Designing an antibody Fv against ethanolamine kinase

The binder covers a surface of Percomorphaceae ethanolamine kinase where helices rich in aromatic side chains meet loops that mix hydrophobic, polar and charged residues.

Target sequence: MLIDFEYSSYNYRGFDFGNHFCEWMYDYTYNQWPFYKATQKNYPTREQQLHFIRTYLAQQRGHSDMSKDQTQEEEAMIIEANRYALASHFLWGLWSIIQAKISKIEFGYMDYAQCRFDGYLKLKKAFS

Starting Fv: VH: EVQLVESGGGLVQPGGSLRLSCAASGFLLLIHQPHWVRQAPGKGLEWVASISYYKGKTYYADSVKGRFTISADTSKNTAYLQMNSLRAEDTAVYYCARDDAGFPIFRPLSYWGQGTLVTVSS VL: DIQMTQSPSSLSASVGDRVTITCRASQSIRSLLAWYQQKPGKAPKLLIYSAYILQSGVPSRFSGSRSGTDFTLTISSLQPEDFATYYCQQSRNGLWTFGQGTKVEIK

Predicted structure:
């Protein structure tokens, strides 16, 4: 199992959210080489990220909480998740290079690796 | 613990409507895609529908397109199958299942509920 | 539409036998194929995905292979608990299609 989000009994981890936000951009059911399609504009907006985080927190806590403390937590989670999206690009880029050598699955692994590394550089530039 | 619990099955007349629910626990429907798969008595499995909530996409088998609607309420972590214009051939056990999100290449149905029976009969 | 044709519809075998079940796709699905086991009265259980990859917790006597559009599930040494119906399933283009199933009976 390469990526599996922790279930409701665990606290969220910044990598899990950052990785999920990246997945908004990729369609792995694409039927032509390289067998994925990347759409950069599909990366979630701040409002979409807040909705995701608030839904997660409400599920984990059994209710919505609009306190000042939760608002500050949500902001921190957004910042952390977006920074961990860099780690997601790097991890999956490296993973894809390895799979290009060992996998029997028909997929453009080197193309995908380049795509993820390009995504890393774009996102890193957006932080500067 | 990942769980999927179907409900809402029952007896309905041809042309009627029914709404199935799939309550998910141990994971978020914001992340993982639910599927409906049905099995007529004594028959094989037939995929029915799926939804990717975060991508805003729904998918349907041709046999149900235009009659069935899949949806999700992420605040309740519950998926729904609204079934309209029901026919006798829609009689089946309806399973809710989950694929794995975020894996680049494949989407196996790794978790299944126990199913809910829908009988369409006059 | 992608049709998945399984063969045989049913088979009988003895404990210890090597069993093979085949599934043919009507057009290329690359390796986007999964195998499921279903016992009577139970929900299906995932065995193999991406044509080749064994799901966690599944015994190593199960394996998958592919030749073009022909896919094979192999049970290297059949056990009494392997009595079940087996289904293949394709997932190309976000549409899922199951084969009609193969019932395996233990002699």

The prefixes H: and L: mark the binder's heavy and light chains, unprefixed residues belong to the target, and numbering is sequential along each chain. All structures and outcomes here come from computation, with nothing measured experimentally. Each design is built on and compared with the current lead, initially the starting Fv.

1. Problem: H:Phe27 grazes Tyr7, and H:Tyr111 has no stable target contact. What does H:F27L + H:Y111L do? Solution: Predicted binding is about the same, and the lead stays. Neither leucine engages the target, which suggests that the aromatic rings contribute little at this stage.

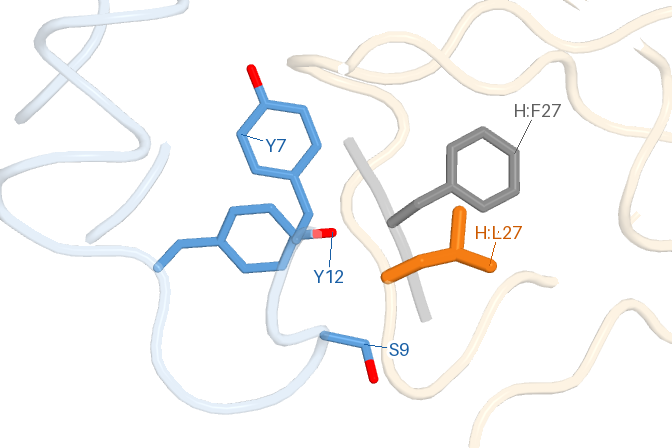
H:F27L is shown near Tyr7, Ser9 and Tyr12, with the old side chain gray, the new one orange and target residues blue. These views use one predicted model apiece and draw its polar contacts as dashes; the discussion ignores those that don't recur across predictions.

2. Problem: H:Lys55 hydrogen-bonds to the Tyr26 backbone, H:Arg98 brushes Asp4, and L:Arg30 lies against Phe35 and Glu106, bonding to the latter's backbone. How does H:K55W + H:R98W + L:R30N fare? Solution: It is predicted to diminish binding and is dropped. The pose shifts. H:Trp55 meets Trp24, Tyr26 and Asp27 without the hydrogen bond, H:Trp98 finds no partner, and L:Asn30 keeps Glu106 but loses Phe35. The added bulk may not repay those losses.

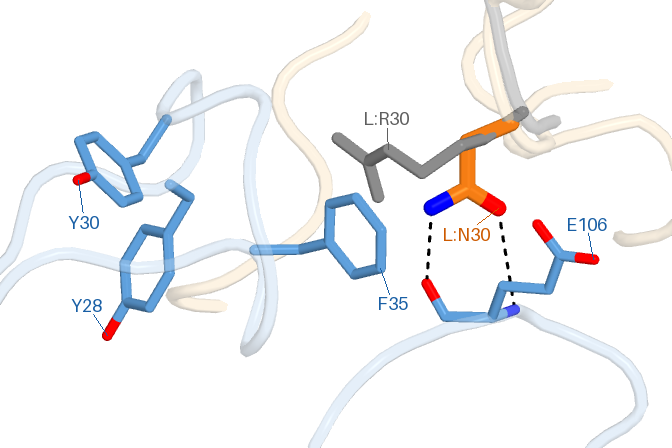
L:R30N is shown with Tyr28, Tyr30, Phe35 and Glu106.

3. Problem: H:Ile31 touches Phe5, His20 and Phe52, H:Ile105 touches Trp95, Ile105 and Tyr109, and H:Leu109 makes no lasting contact. What follows from H:I31M + H:I105M + H:L109I? Solution: This design is more likely to bind, by the model, and becomes the lead. H:Met31 exchanges Phe5 for Asp16 and Phe17, H:Met105 adds Phe107, and H:Ile109 stays unengaged. Flexible, unbranched methionine plausibly fits better among aromatic rings, though no single mutation can be credited.

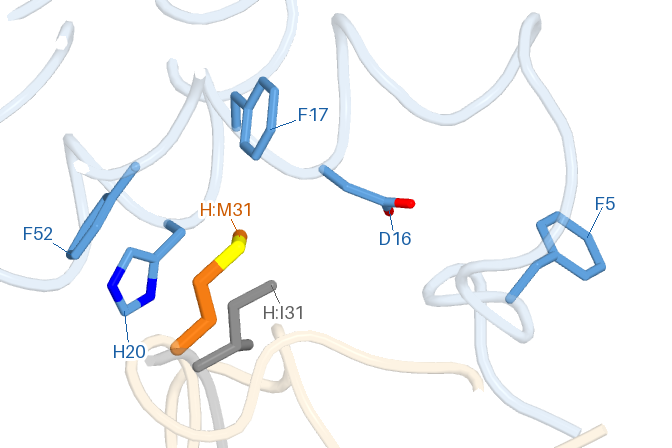
H:I31M is shown with Phe5, Asp16, Phe17, His20 and Phe52.

4. Problem: In CDR-H3, H:Ala101 skims Asp4, while H:Met105 rests on Trp95, Ile105, Phe107 and Tyr109. What about H:A101L + H:M105F? Solution: The model sees little change, so the lead stands. H:Leu101 grazes Tyr28 and H:Phe105 has no stable contact. Neighbors may compensate, since H:Phe103 and H:Phe106 both gain Tyr28.

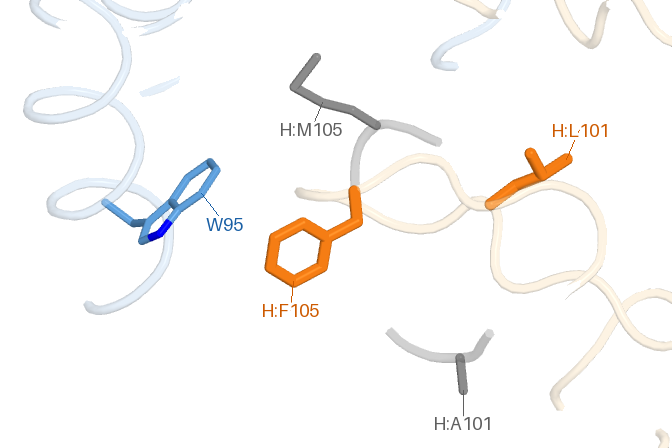
H:A101L + H:M105F is shown near Trp95, with the old binder laid onto the new pose.

5. Problem: H:Met31 sits among Asp16, Phe17, His20 and Phe52, and H:Tyr111 now hydrogen-bonds to Glu6. How does H:M31Y + H:Y111V compare? Solution: By the model it is less likely to bind, and it is discarded. H:Tyr31 keeps only His20 and Phe52, and H:Val111 loses Glu6, although H:His32 picks it up. A rigid ring may suit position 31 less well than methionine.

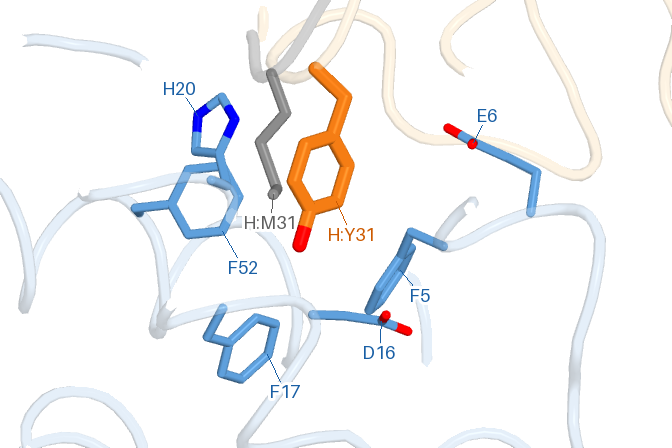
H:M31Y is shown with Asp16, Phe17, His20 and Phe52.

6. Problem: H:His32 has no firm target contact in the current lead, and L:Gly94 only brushes Thr29. What does H:H32Y + L:G94N bring? Solution: The pair is predicted to boost binding and is carried forward. H:Tyr32 remains unengaged and L:Asn94 still only brushes Thr29, so the contacts do not explain the gain.

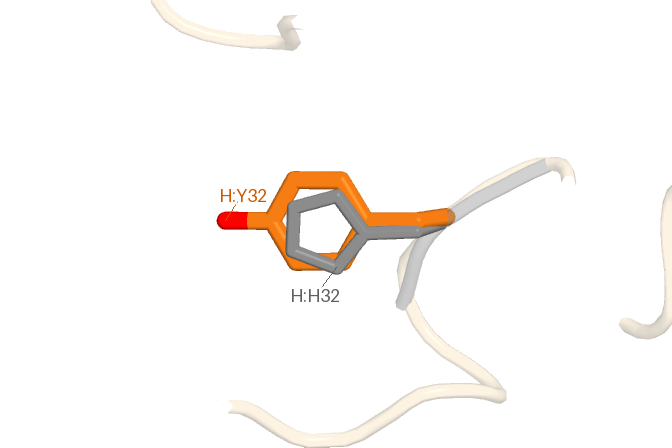
H:H32Y is shown with no target residue close enough to draw.

7. Problem: In CDR-H1, H:Phe27 now grazes Gln59, and H:Leu30 lies against Phe52 and Thr55. What happens with H:F27T + H:L30Y? Solution: Predicted binding holds roughly level, and neither mutation is kept. H:Thr27 has no stable contact, while H:Tyr30 retains both partners, suggesting room for a larger side chain.

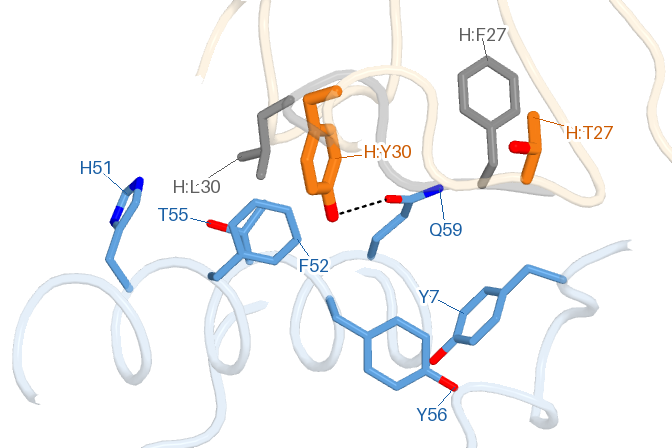
H:F27T + H:L30Y is shown with Phe52, Thr55, Tyr56 and Gln59.

8. Problem: L:Arg30 contacts Phe35 and Glu106, and L:Tyr52 leans on Lys104 and Ile105. How does L:R30Q + L:Y52V perform? Solution: Diminished binding is predicted, so the lead remains. L:Gln30 preserves arginine's contacts, including the backbone hydrogen bond, but L:Val52 loses both partners. Valine may be too short, and removing a positive charge near Glu106 could also cost.

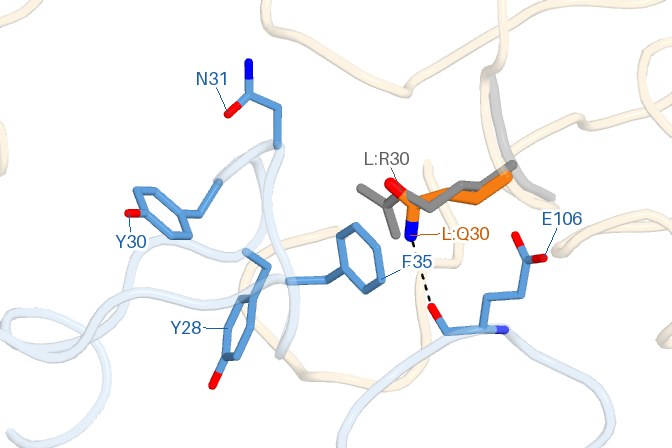
L:R30Q is shown with Asn31, Phe35 and Glu106.

9. Problem: H:Met105 now touches Tyr28, Phe107 and Tyr109, L:Ser31 skims Ile105 and Glu106, and L:Ser50 rests on Ile105. What comes of H:M105I + L:S31V + L:S50I? Solution: The model finds it less likely to bind, and it is set aside. H:Ile105 trades Tyr109 for Trp95 and Tyr112, both new light-chain residues contact Ile105, and L:Arg30 stops packing against Glu106. As in design 3, methionine seems preferable to isoleucine, although neither comparison isolates it.

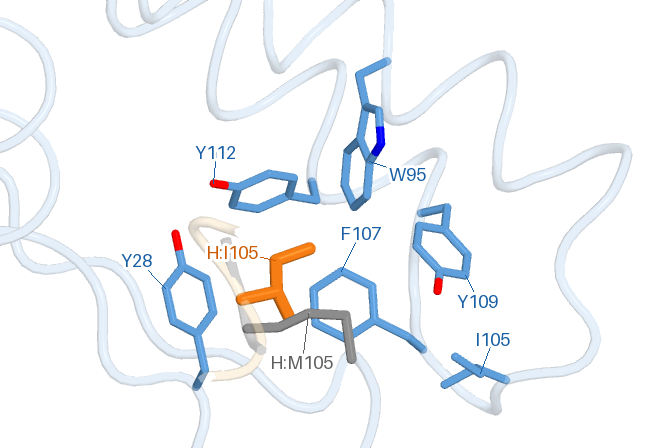
H:M105I is shown with Tyr28, Trp95, Phe107, Tyr109 and Tyr112.

10. Problem: H:Tyr54 in CDR-H2 presses against His20 and Trp24, H:Gly102 grazes Trp92, and L:Ser31 skims Ile105 and Glu106. What does H:Y54M + H:G102A + L:S31R do? Solution: It is predicted to diminish binding greatly and is rejected. No reliable structure of the complex emerges, so contacts cannot explain why. Lost aromatic packing, a constrained CDR-H3 and crowding by arginine are all possibilities.

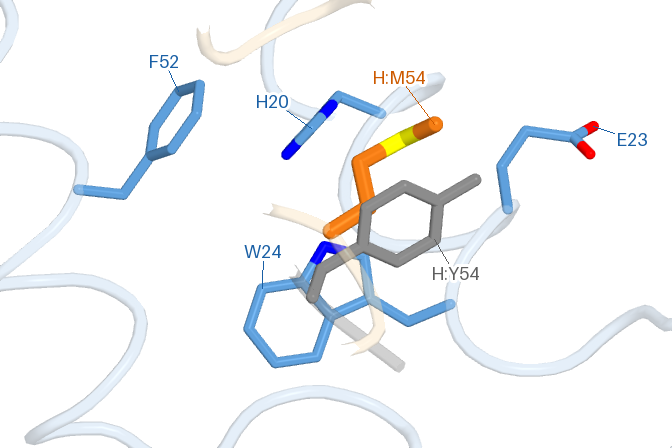
H:Y54M is shown with His20, Glu23, Trp24 and Phe52.

11. Problem: H:Leu28 reaches Phe17, Thr55 and Tyr56, while L:Tyr52 covers Lys104 and Ile105. How does H:L28V + L:Y52R fare? Solution: Binding becomes less likely, by the model, and the lead is retained. H:Val28 keeps only Tyr56, and L:Arg52 only Lys104. Reduced packing at either site may be responsible, as may placing arginine beside a lysine.

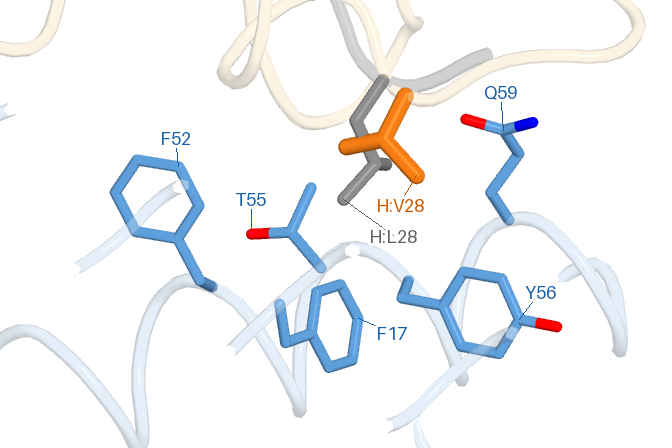
H:L28V is shown with Phe17, Thr55 and Tyr56.

12. Problem: H:Lys55 bonds to the Tyr26 backbone, and H:Pro104 nestles among Tyr28, Trp92, Trp95 and Tyr112. What follows from H:K55V + H:P104N? Solution: These mutations are predicted to diminish binding and are dropped. Neither new residue holds a contact, and H:Phe103 loses Trp92. Valine's side chain cannot donate a hydrogen bond, and polar asparagine probably suits the aromatic cluster less than proline's ring does.

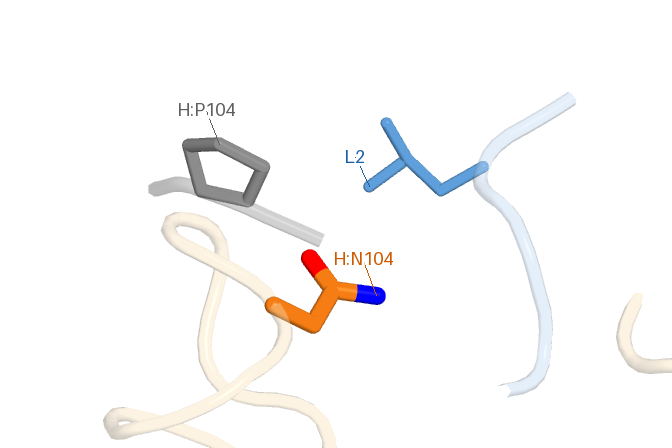
H:P104N is shown near Leu2, with the old binder laid onto the new pose.

13. Problem: H:Gly102 grazes Trp92, and H:Met105 touches Tyr28, Phe107 and Tyr109. What about H:G102E + H:M105F? Solution: It is about as likely to bind, by the model, and the lead stays. H:Glu102 has no stable contact, H:Phe105 meets Trp95 and Tyr109, and the H:Leu28 backbone gains a hydrogen bond to Tyr12. Gains and losses may roughly cancel.

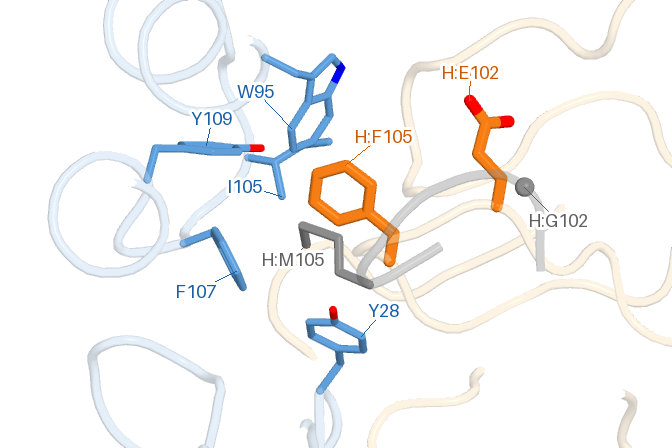
H:G102E + H:M105F is shown with Tyr28, Trp95, Phe107 and Tyr109.

14. Problem: H:Leu30 lies against Phe52 and Thr55, and L:Arg92 brushes Thr29 and Asn31. How does H:L30W + L:R92L compare? Solution: Predicted binding is essentially unchanged, and the pair is not adopted. H:Trp30 keeps leucine's partners and L:Leu92 rests on Asn31. New hydrogen bonds to Thr29 and Asn31 may offset the one L:Arg30 loses to Glu106.

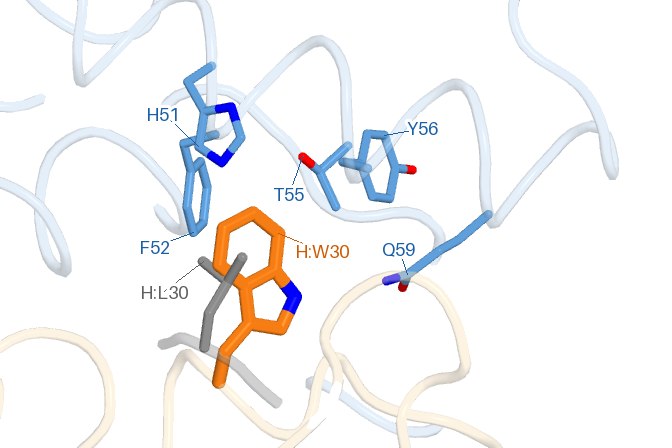
H:L30W is shown with His51, Phe52, Thr55 and Tyr56.

15. Problem: H:Gly102 lightly touches Trp92, as L:Ser31 does Ile105 and Glu106. What does H:G102E + L:S31D bring? Solution: It is predicted to boost binding and becomes the lead. H:Glu102 only grazes Trp92, but the H:Leu28 bond to Tyr12 appears again. L:Asp31 packs against Ile105 and hydrogen-bonds to the Glu106 backbone. These gains seem to outweigh its closeness to Glu106's like charge and the loss of L:Arg30 packing there, though neither mutation is tested alone.

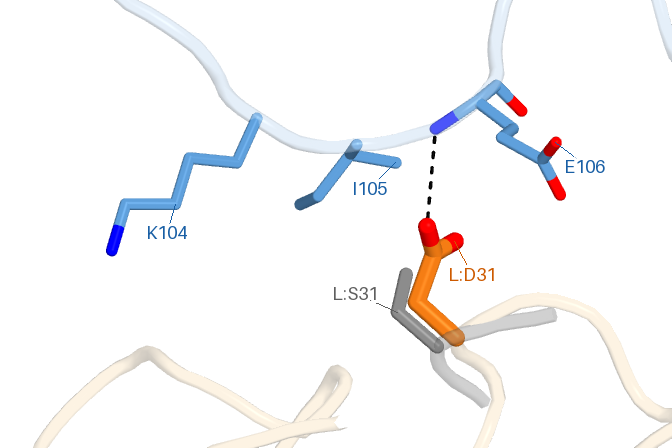
L:S31D is shown with Lys104, Ile105 and Glu106.

Design 15 is the best overall and is far more likely to bind than the start, by the model, with a confidently predicted interface. It carries H:I31M + H:H32Y + H:G102E + H:I105M + H:L109I + L:S31D + L:G94N.

Final Fv: VH: EVQLVESGGGLVQPGGSLRLSCAASGFLLLMYQPHWVRQAPGKGLEWVASISYYKGKTYYADSVKGRFTISADTSKNTAYLQMNSLRAEDTAVYYCARDDAEFPMFRPISYWGQGTLVTVSS VL: DIQMTQSPSSLSASVGDRVTITCRASQSIRDLLAWYQQKPGKAPKLLIYSAYILQSGVPSRFSGSRSGTDFTLTISSLQPEDFATYYCQQSRNNLWTFGQGTKVEIK

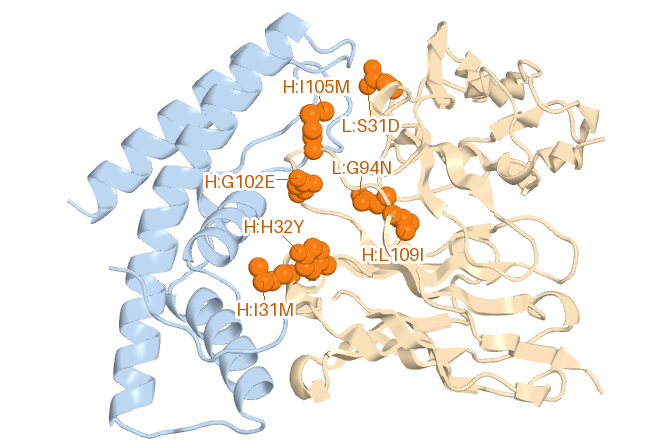
The final complex is shown with the target pale blue, the binder pale orange and side chains that differ from the start as orange spheres.

The predictions favor hydrophobic side chains fitted to the target's aromatic patches, although grouped mutations make each preference an inference. In CDR-H1, that means H:Leu28 against Thr55 and Tyr56 and flexible H:Met31 among Phe17, His20 and Phe52, while H:Leu30 can give way to larger rings. In CDR-H3, H:Phe103 and H:Pro104 cover Trp92 and Trp95, and H:Met105 reaches Phe107 and Tyr109, with phenylalanine tolerated in its place. CDR-H2 supplies aromatic H:Tyr54 and the hydrogen-bond donor H:Lys55.

Along the loop from Lys104 to Glu106, the predictions favor aromatic L:Tyr52 and backbone hydrogen bonds through L:Arg30 and small, polar L:Asp31. Salt bridges from L:Arg66 to Glu106 and H:Arg107 to Glu23 are modelled but untested by mutation. The predictions argue against shortening H:Leu28 or L:Tyr52, putting tyrosine in place of H:Met31, making H:Pro104 polar, and trading the H:Lys55 hydrogen bond for hydrophobic bulk.